The binder covered a strand of a Spiroplasma lipoprotein and the loops beside it, a surface mixing nonpolar side chains with asparagines and exposed backbone. The binder was a nanobody, numbered here sequentially along its chain.

Target: MKKILSILGTINLLWISTTSLVSCHDSNTFTEKTNDVGEWKGVSLPLNYFIKNNDNKYYAISHLQQNNWIINLFYNDNNLNKLVLEPNYKVWQWKLDTIPNLPKINKQGNIVLE

Starting nanobody: QVQLQESGGGLVQAGGSLRLSCAASGGTISHLYLAWFRQAPGKAREFAAGIDLNGNSTDYEDSVKGRFTISRDNAKNTMYLQMNSLKPEDTAVYYCAAGKIWQDGYGRPPENYDYWGKGTQVTVSS

The predicted pose of the binder on its target:
Amino acid sequence: MKKILSILGTINLLWISTTSLVSCHDSNTFTEKTNDVGEWKGVSLPLNYFIKNNDNKYYAISHLQQNNWIINLFYNDNNLNKLVLEPNYKVWQWKLDTIPNLPKINKQGNIVLE
Amino acid sequence: QVQLQESGGGLVQAGGSLRLSCAASGGTISHLYLAWFRQAPGKAREFAAGIDLNGNSTDYEDSVKGRFTISRDNAKNTMYLQMNSLKPEDTAVYYCAAGKIWQDGYGRPPENYDYWGKGTQVTVSS
Repeated sequence: MKKILSILGTINLLWISTTSLVSCHDSNTFTEKTNDVGEWKGVSLPLNYFIKNNDNKYYAISHLQQNNWIINLFYNDNNLNKLVLEPNYKVWQWKLDTIPNLPKINKQGNIVLE
Repeated sequence: QVQLQESGGGLVQAGGSLRLSCAASGGTISHLYLAWFRQAPGKAREFAAGIDLNGNSTDYEDSVKGRFTISRDNAKNTMYLQMNSLKPEDTAVYYCAAGKIWQDGYGRPPENYDYWGKGTQVTVSS
């Protein structure tokens, strides 16, 4: 427990050299860029997007779990639990006002049309 | 906040039928993945049937496939479970559940569901 404070103190001495770490944040602050597929608009979102924004749109998100791509579908409204994104998530926004079906994905985790 | 209430349970003889209803209030089910779970005495709550947001895709646990039919009526804010050819092994408390996130065609883990009813008893006598 007290060892953590000593490590942080040592890290604070290296803090002066961490200006390059601030510049490295850009690659880890947005989700992967995706391409449009049918009525799914490819988007790249800040990792905290769903915490800060309730835009009343459907989203599809694929991510790698245990070497398998899985896909999730949800509606972004006030009832959504806080969802924190990761940079390797692939994200699409539904373009229409209709209720989408859960899309299929290929072995690279990208939406494919049936 | 969505609140779920089951109805339609009761006592039925083996081979009979029941129709369960799950009425929602405090919010719409139109954006939610819906499911029925059941819990027999002394057992864990287990998945029985699930249905996607618009009713186009359904999923059934093997032991109920062909006998149970899940459906939804988004305009009435209600989900249904038609249970036919009932067996004593179907005796359980049946719970309706709703989830905000629909995962890859299989919403089977109960941990993925955000809203739960209080349950309705179904008893199938031999």

Every structure and every effect on binding was a computational judgment from a predicted complex, not a measurement.

Round 1 tried H to N at position 31 and N to W at position 54. In CDR1, H31 had hydrogen-bonded to target Y58 and rested against Y75; in CDR2, N54 had met target I99 and bonded to N101. Predicted binding fell sharply. No reliable pose emerged, and neither swap could be blamed alone.

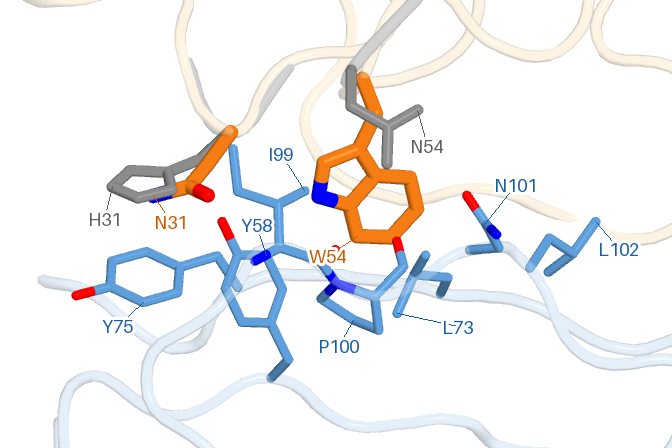
N to W at 54 and H to N at 31 near target Y58, Y75, I99 and N101, with old side chains gray, new ones orange and the target blue. The close-ups each come from a single predicted structure, whose polar contacts are dashed; some don't hold up in repeat predictions, and the text doesn't count them.

Round 2 combined N to F at position 54 with I to Y at 101, G to N at 105 and D to Q at 114, the last three in CDR3. N54 had held target I99 and N101, and I101 target N72; the others had no steady partner. The variant was expected to bind far less tightly. Its placement was uncertain, though losing the amide at 54 was again a possible cost.

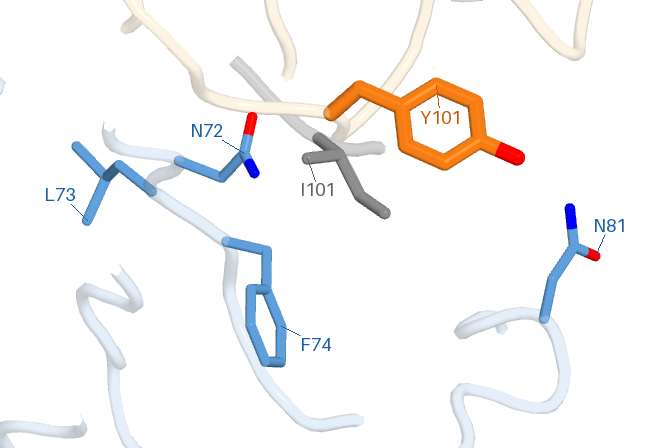
I to Y at 101 near target N72, L73 and F74.

Round 3 swapped D to T at position 104, whose backbone had paired with that of target I71. The computed verdict was neutral. Threonine kept the pairing and added a hydrogen bond to the same backbone, suggesting that the acid was dispensable.

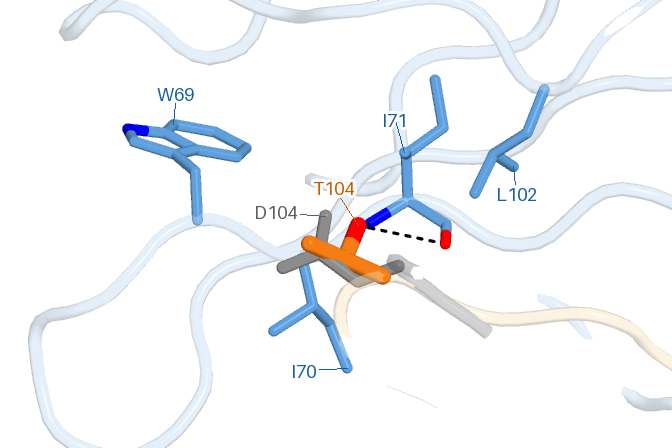
D to T at 104 near target I70, I71 and L102.

Round 4 tried D to K at position 114, which had no lasting target contact. Modelled binding dropped steeply, and the complex could not be placed with confidence. Contacts offered no explanation; reversing the charge may have disturbed CDR3's shape.

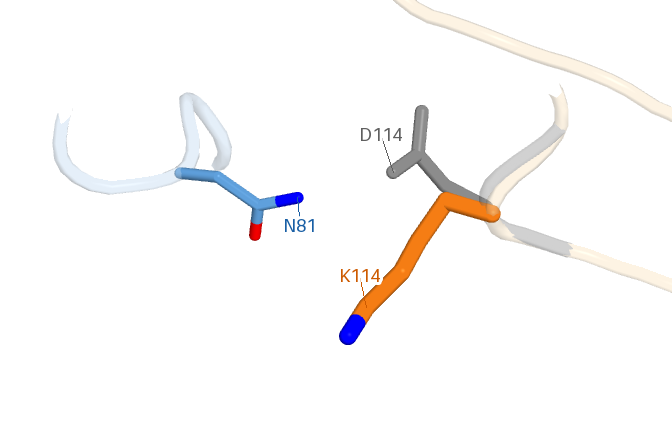
D to K at 114 near target N81.

Round 5 swapped Q to S at position 103, which had lain against target I70 and N72. Binding was predicted to match the running best. Serine hydrogen-bonded to target N72, perhaps offsetting the lost packing.

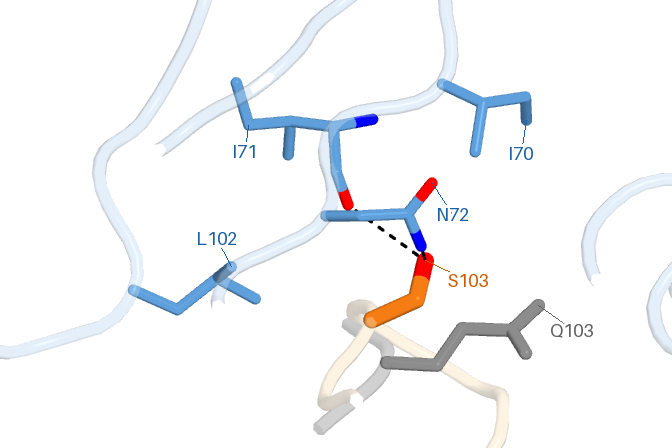
Q to S at 103 near target I70, I71 and N72.

Round 6 paired W to I at position 102 with D to H at 114. W102 had paired backbones with target L73 and leaned on L73 and L102, while D114 stood apart. The result was a predicted setback. Isoleucine kept those contacts and histidine made none, leaving the cause unresolved.

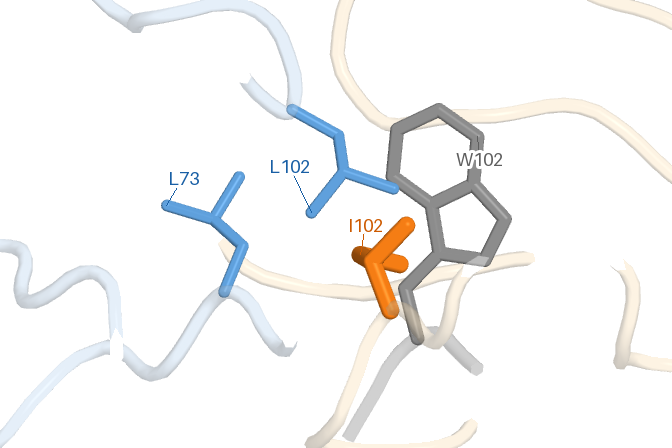
W to I at 102 near target L73 and L102.

Round 7 tried H to W at position 31, K to V at 100, I to W at 101 and W to V at 102. The old residues had touched target Y58 and Y75, N79, N72, and L73 and L102, respectively. Computed binding plunged. With no trustworthy pose and so much of the interface altered, no culprit could be identified.

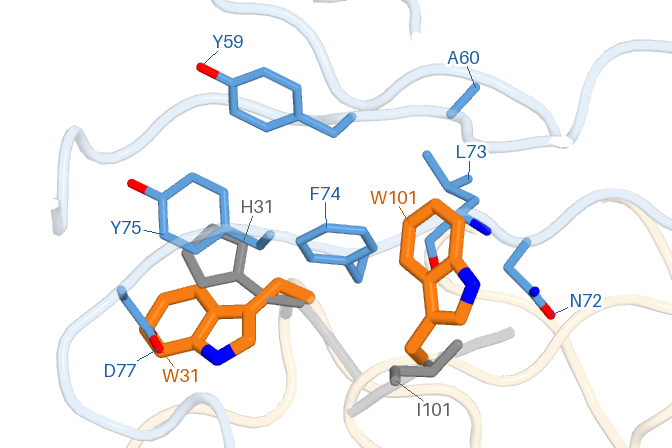
I to W at 101 and H to W at 31 near target N72, F74 and Y75.

Round 8 swapped S to R at position 30, K to R at 100, Q to S at 103 and D to E at 104. S30 had grazed target Y58 and I99, K100 had bonded to target N79's backbone, Q103 had met target I70 and N72, and D104 had paired with target I71. This variant was expected to bind more tightly and became the running best. In a shifted pose, R30 lay against target I99, R100 kept the N79 bond, and S103 bonded to target N72 and I71's backbone. E104 lost its pairing, and W102 its packing against target L73. Serine alone had been neutral, so the gain probably needed at least one other swap.

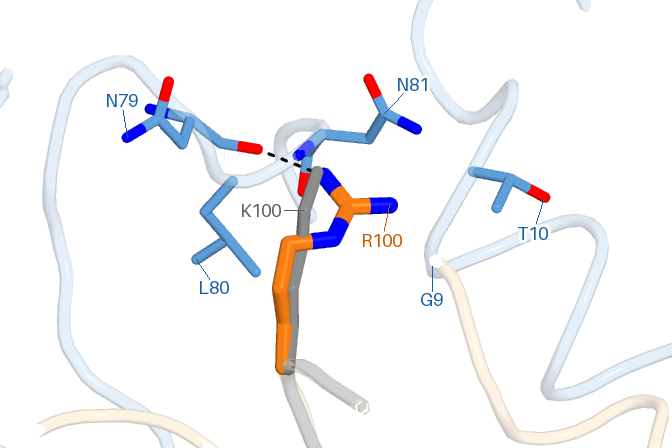
K to R at 100 near target N79, L80 and N81.

Round 9 swapped S to E at position 103, which had bonded to target I71 and N72. The computed outcome was a setback. Glutamate kept only the N72 bond. Since similarly sized glutamine had been tolerated, charge was the likelier problem.

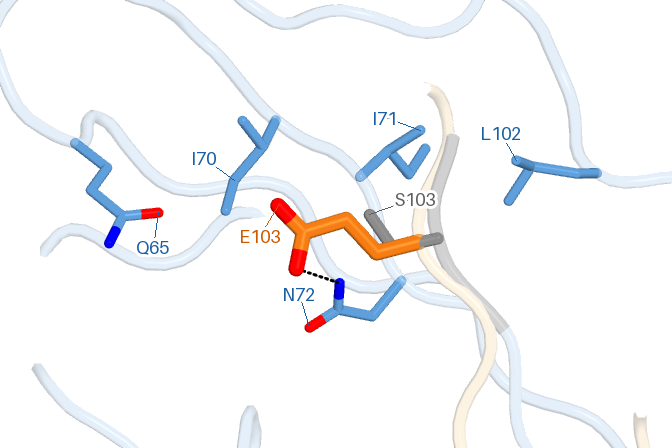
S to E at 103 near target I70, I71 and N72.

Round 10 tried L to T at position 53, which had nestled against target Y58 and I99. Predicted binding fell heavily. Threonine only brushed I99, and the pose moved: N54 lost its packing against target I99, while R100 traded target N79 for a salt bridge with D77 and a bond to N81's backbone. A hydroxyl may have suited this greasy patch poorly.

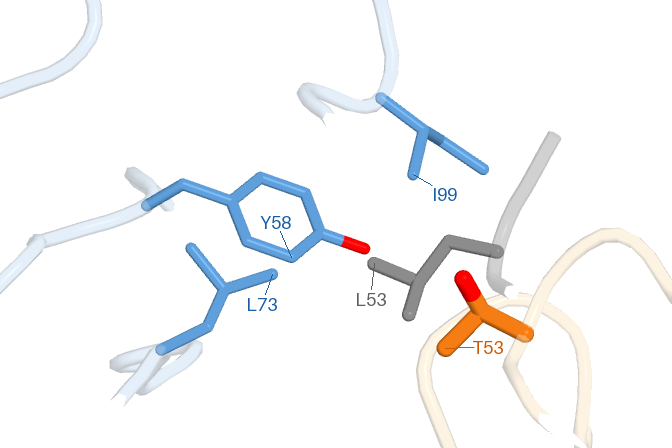
L to T at 53 near target Y58, L73 and I99.

Round 11 swapped I to Y at position 101, which had sat against target N72 and L80. The variant was predicted to bind less tightly. Tyrosine met target F74 instead, suggesting that its large ring could not occupy isoleucine's niche.

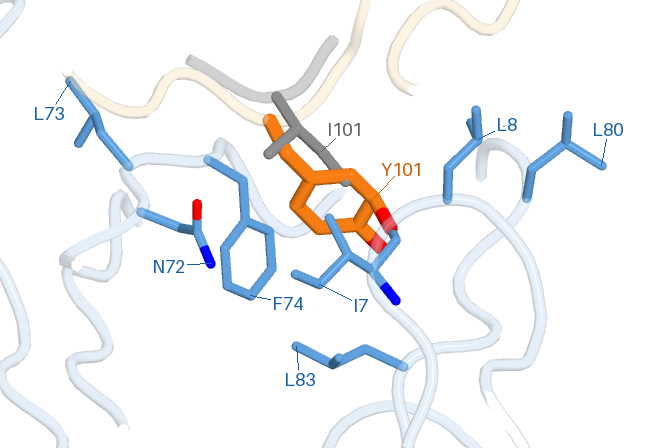
I to Y at 101 near target N72, F74 and L80.

Round 12 combined N to H at position 56 with P to A at 109. N56 had bonded to target N101, and P109 had no regular partner. The modelled effect was neutral. Histidine merely skimmed N101 and alanine stayed clear, so that bond appeared expendable.

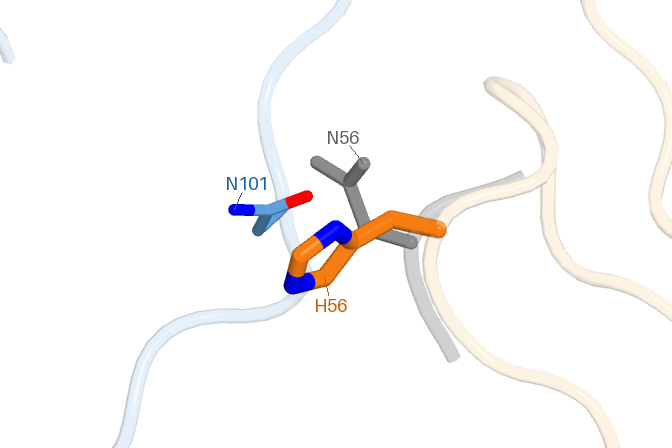
N to H at 56 near target N101.

Round 13 tried E to P at position 104 and Y to R at 106. E104 had lightly touched target I71 and L102, and Y106 target I70. Computed binding declined. Proline fitted against I71 and L102, and arginine bonded to target Q65, so the contacts did not explain the loss.

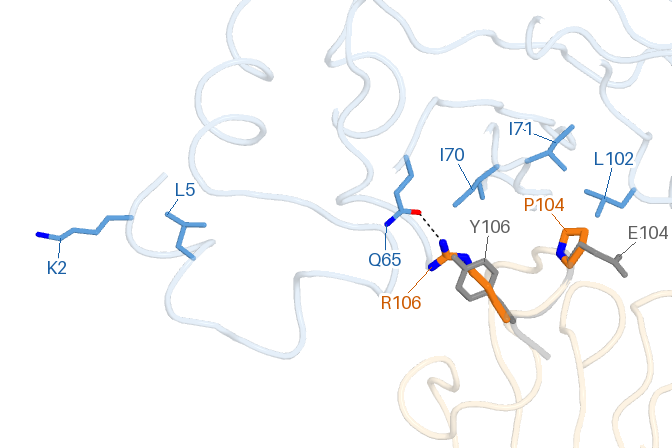
Y to R at 106 and E to P at 104 near target Q65, I70, I71 and L102.

Round 14 swapped D to I at position 114, still without a steady target partner. Binding was expected to be far weaker. Isoleucine made no contact either, but R100 left target N79 for D77. As lysine had also fared badly, aspartate plausibly supported the loop from within.

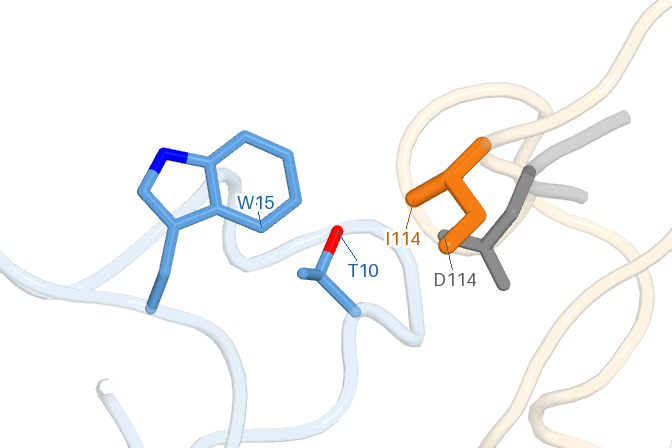
D to I at 114 near target T10 and W15.

Round 15 paired N to P at position 56 with W to E at 102. N56 had bonded to target N101, and W102 had engaged target L73's backbone and L102. This was a large predicted setback. Proline lost N101; glutamate kept tryptophan's contacts, but S103 no longer packed against target N72. A charge beside leucines or a constrained CDR2 could have been responsible.

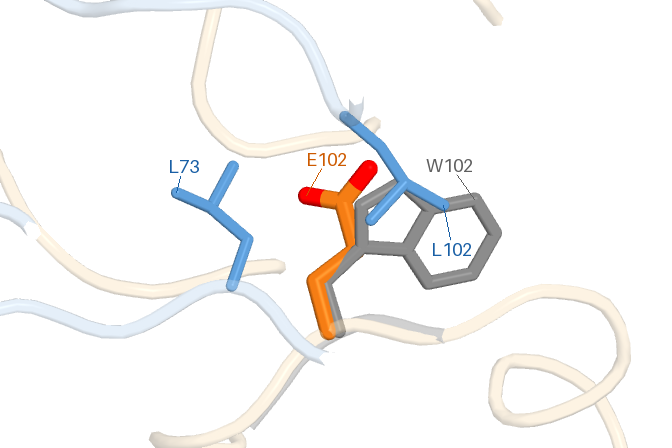
W to E at 102 near target L73 and L102.

Round 16 tried N to G at position 56, R to K at 100, S to Q at 103 and E to I at 104. The old residues had met target N101, N79, I71 and N72, and I71 and L102, respectively. Modelled binding dropped sharply. Glycine hardly reached N101, lysine and glutamine resumed their starting contacts, and isoleucine met target L102. Lost hydrogen bonds at 56 and 103 may have contributed.

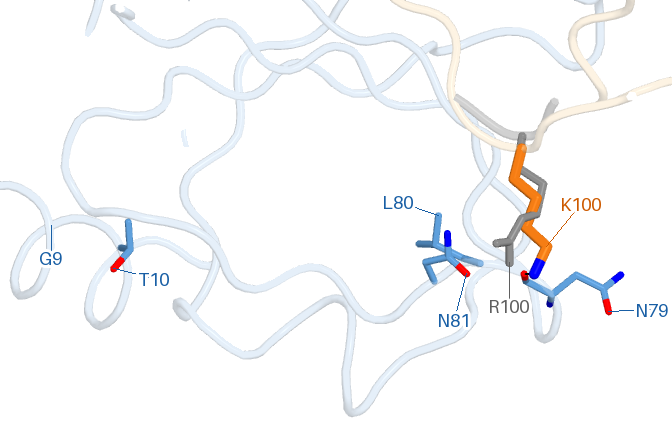
R to K at 100 near target N79, L80 and N81.

Round 17 swapped P to N at position 109 and P to E at 110, neither of which had held the target. The variant was predicted to bind more tightly and became the running best. The new residues made no steady contact either; removing the prolines may have let CDR3 settle differently.

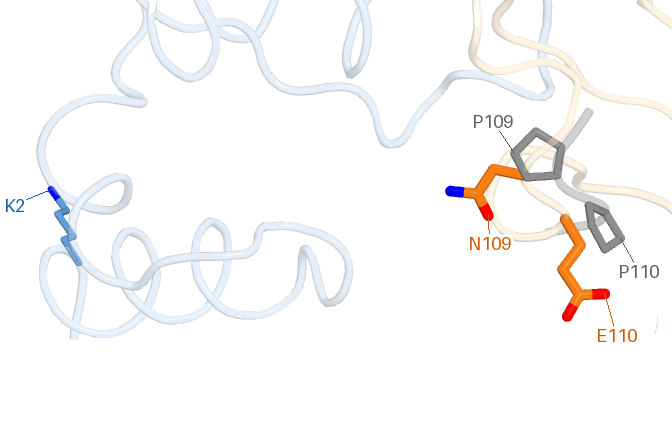
P to N at 109 and P to E at 110 near target K2.

Round 18 combined D to S at position 52, L to P at 53, S to T at 57 and Y to W at 106. L53 had rested against target Y58 and I99, Y106 had grazed target I70 and N72, and the others had no steady partner. The computed verdict was an improvement, and all four were kept. Tryptophan reached target I11, W102 met target N101, and S103 bonded to target N72. Proline touched Y58 and I99 only lightly, so close packing at 53 was not essential here. The larger ring at 106 may have helped, but no swap was isolated.

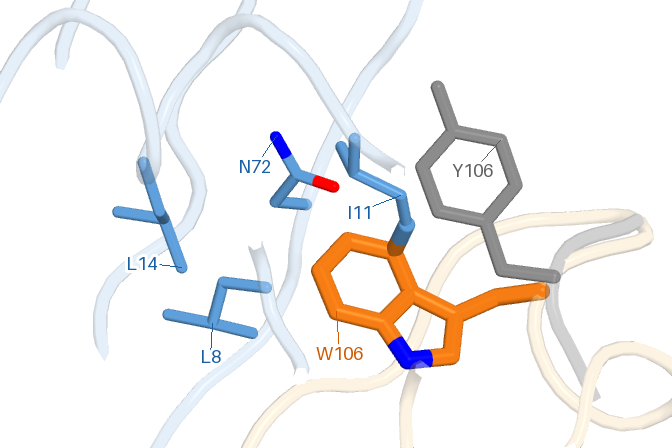
Y to W at 106 near target L8, I11, L14 and N72.

Round 19 tried G to L at position 99, a CDR3 residue with no lasting target contact. Predicted binding rose, and the swap was kept. Leucine stayed off the target, but I101 gained target F74 and W106 gained target N72, while the W102 contact with target N101 and the S103 bond to target N72 disappeared. Replacing flexible glycine may have steadied the loop.

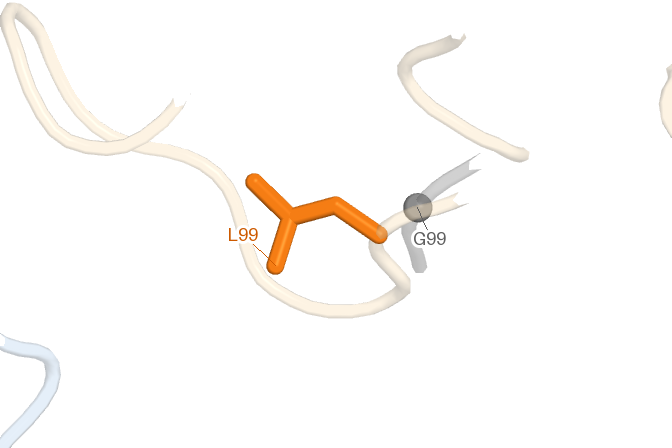
G to L at 99, with no target residue close enough to draw.

That design was the overall best, carrying the swaps of rounds 8, 17, 18 and 19. Its modelled interface was confident, and its predicted binding far exceeded the start's.

Final nanobody: QVQLQESGGGLVQAGGSLRLSCAASGGTIRHLYLAWFRQAPGKAREFAAGISPNGNTTDYEDSVKGRFTISRDNAKNTMYLQMNSLKPEDTAVYYCAALRIWSEGWGRNEENYDYWGKGTQVTVSS

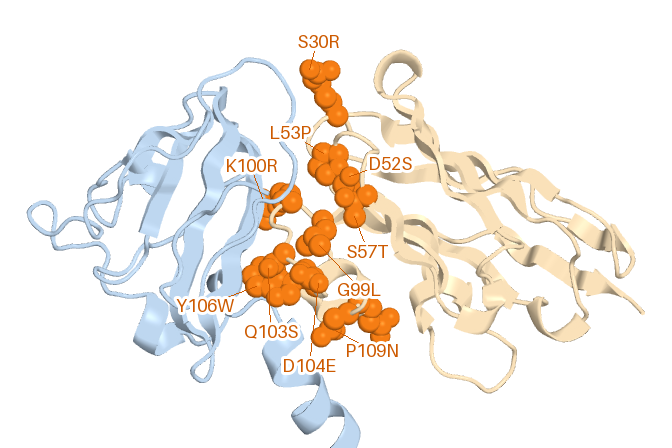
The final complex, with the target pale blue, the binder pale orange and side chains differing from the start as orange spheres.

The predictions favored a CDR3 laid along the target strand. W102 paired backbones with target L73 and covered L73 and L102, while a neutral polar residue at 103, finally serine, met target I71 and N72. Branched, nonpolar I101 sat among target L14, W15, N72, F74 and L80. Basic R100 held target N79, the broad W106 ring covered target T10, N12, I70 and N72, and N112 bonded to the backbone of target T10 and N12. Alongside, H31 engaged target Y58 and Y75, R30 met target I99, and the N54 amide bonded to target N101 and the backbone of I99 and P100. N56 also reached target N101 but seemed more forgiving.

Away from direct contact, the predictions favored aspartate at 114, leucine at 99, and asparagine and glutamate together at 109 and 110. They argued against threonine at 53, tyrosine at 101, glutamate at 103 and replacing D114. Aromatics at 54 and replacements for H31 or W102 also looked unfavorable, although those were tested only alongside other swaps.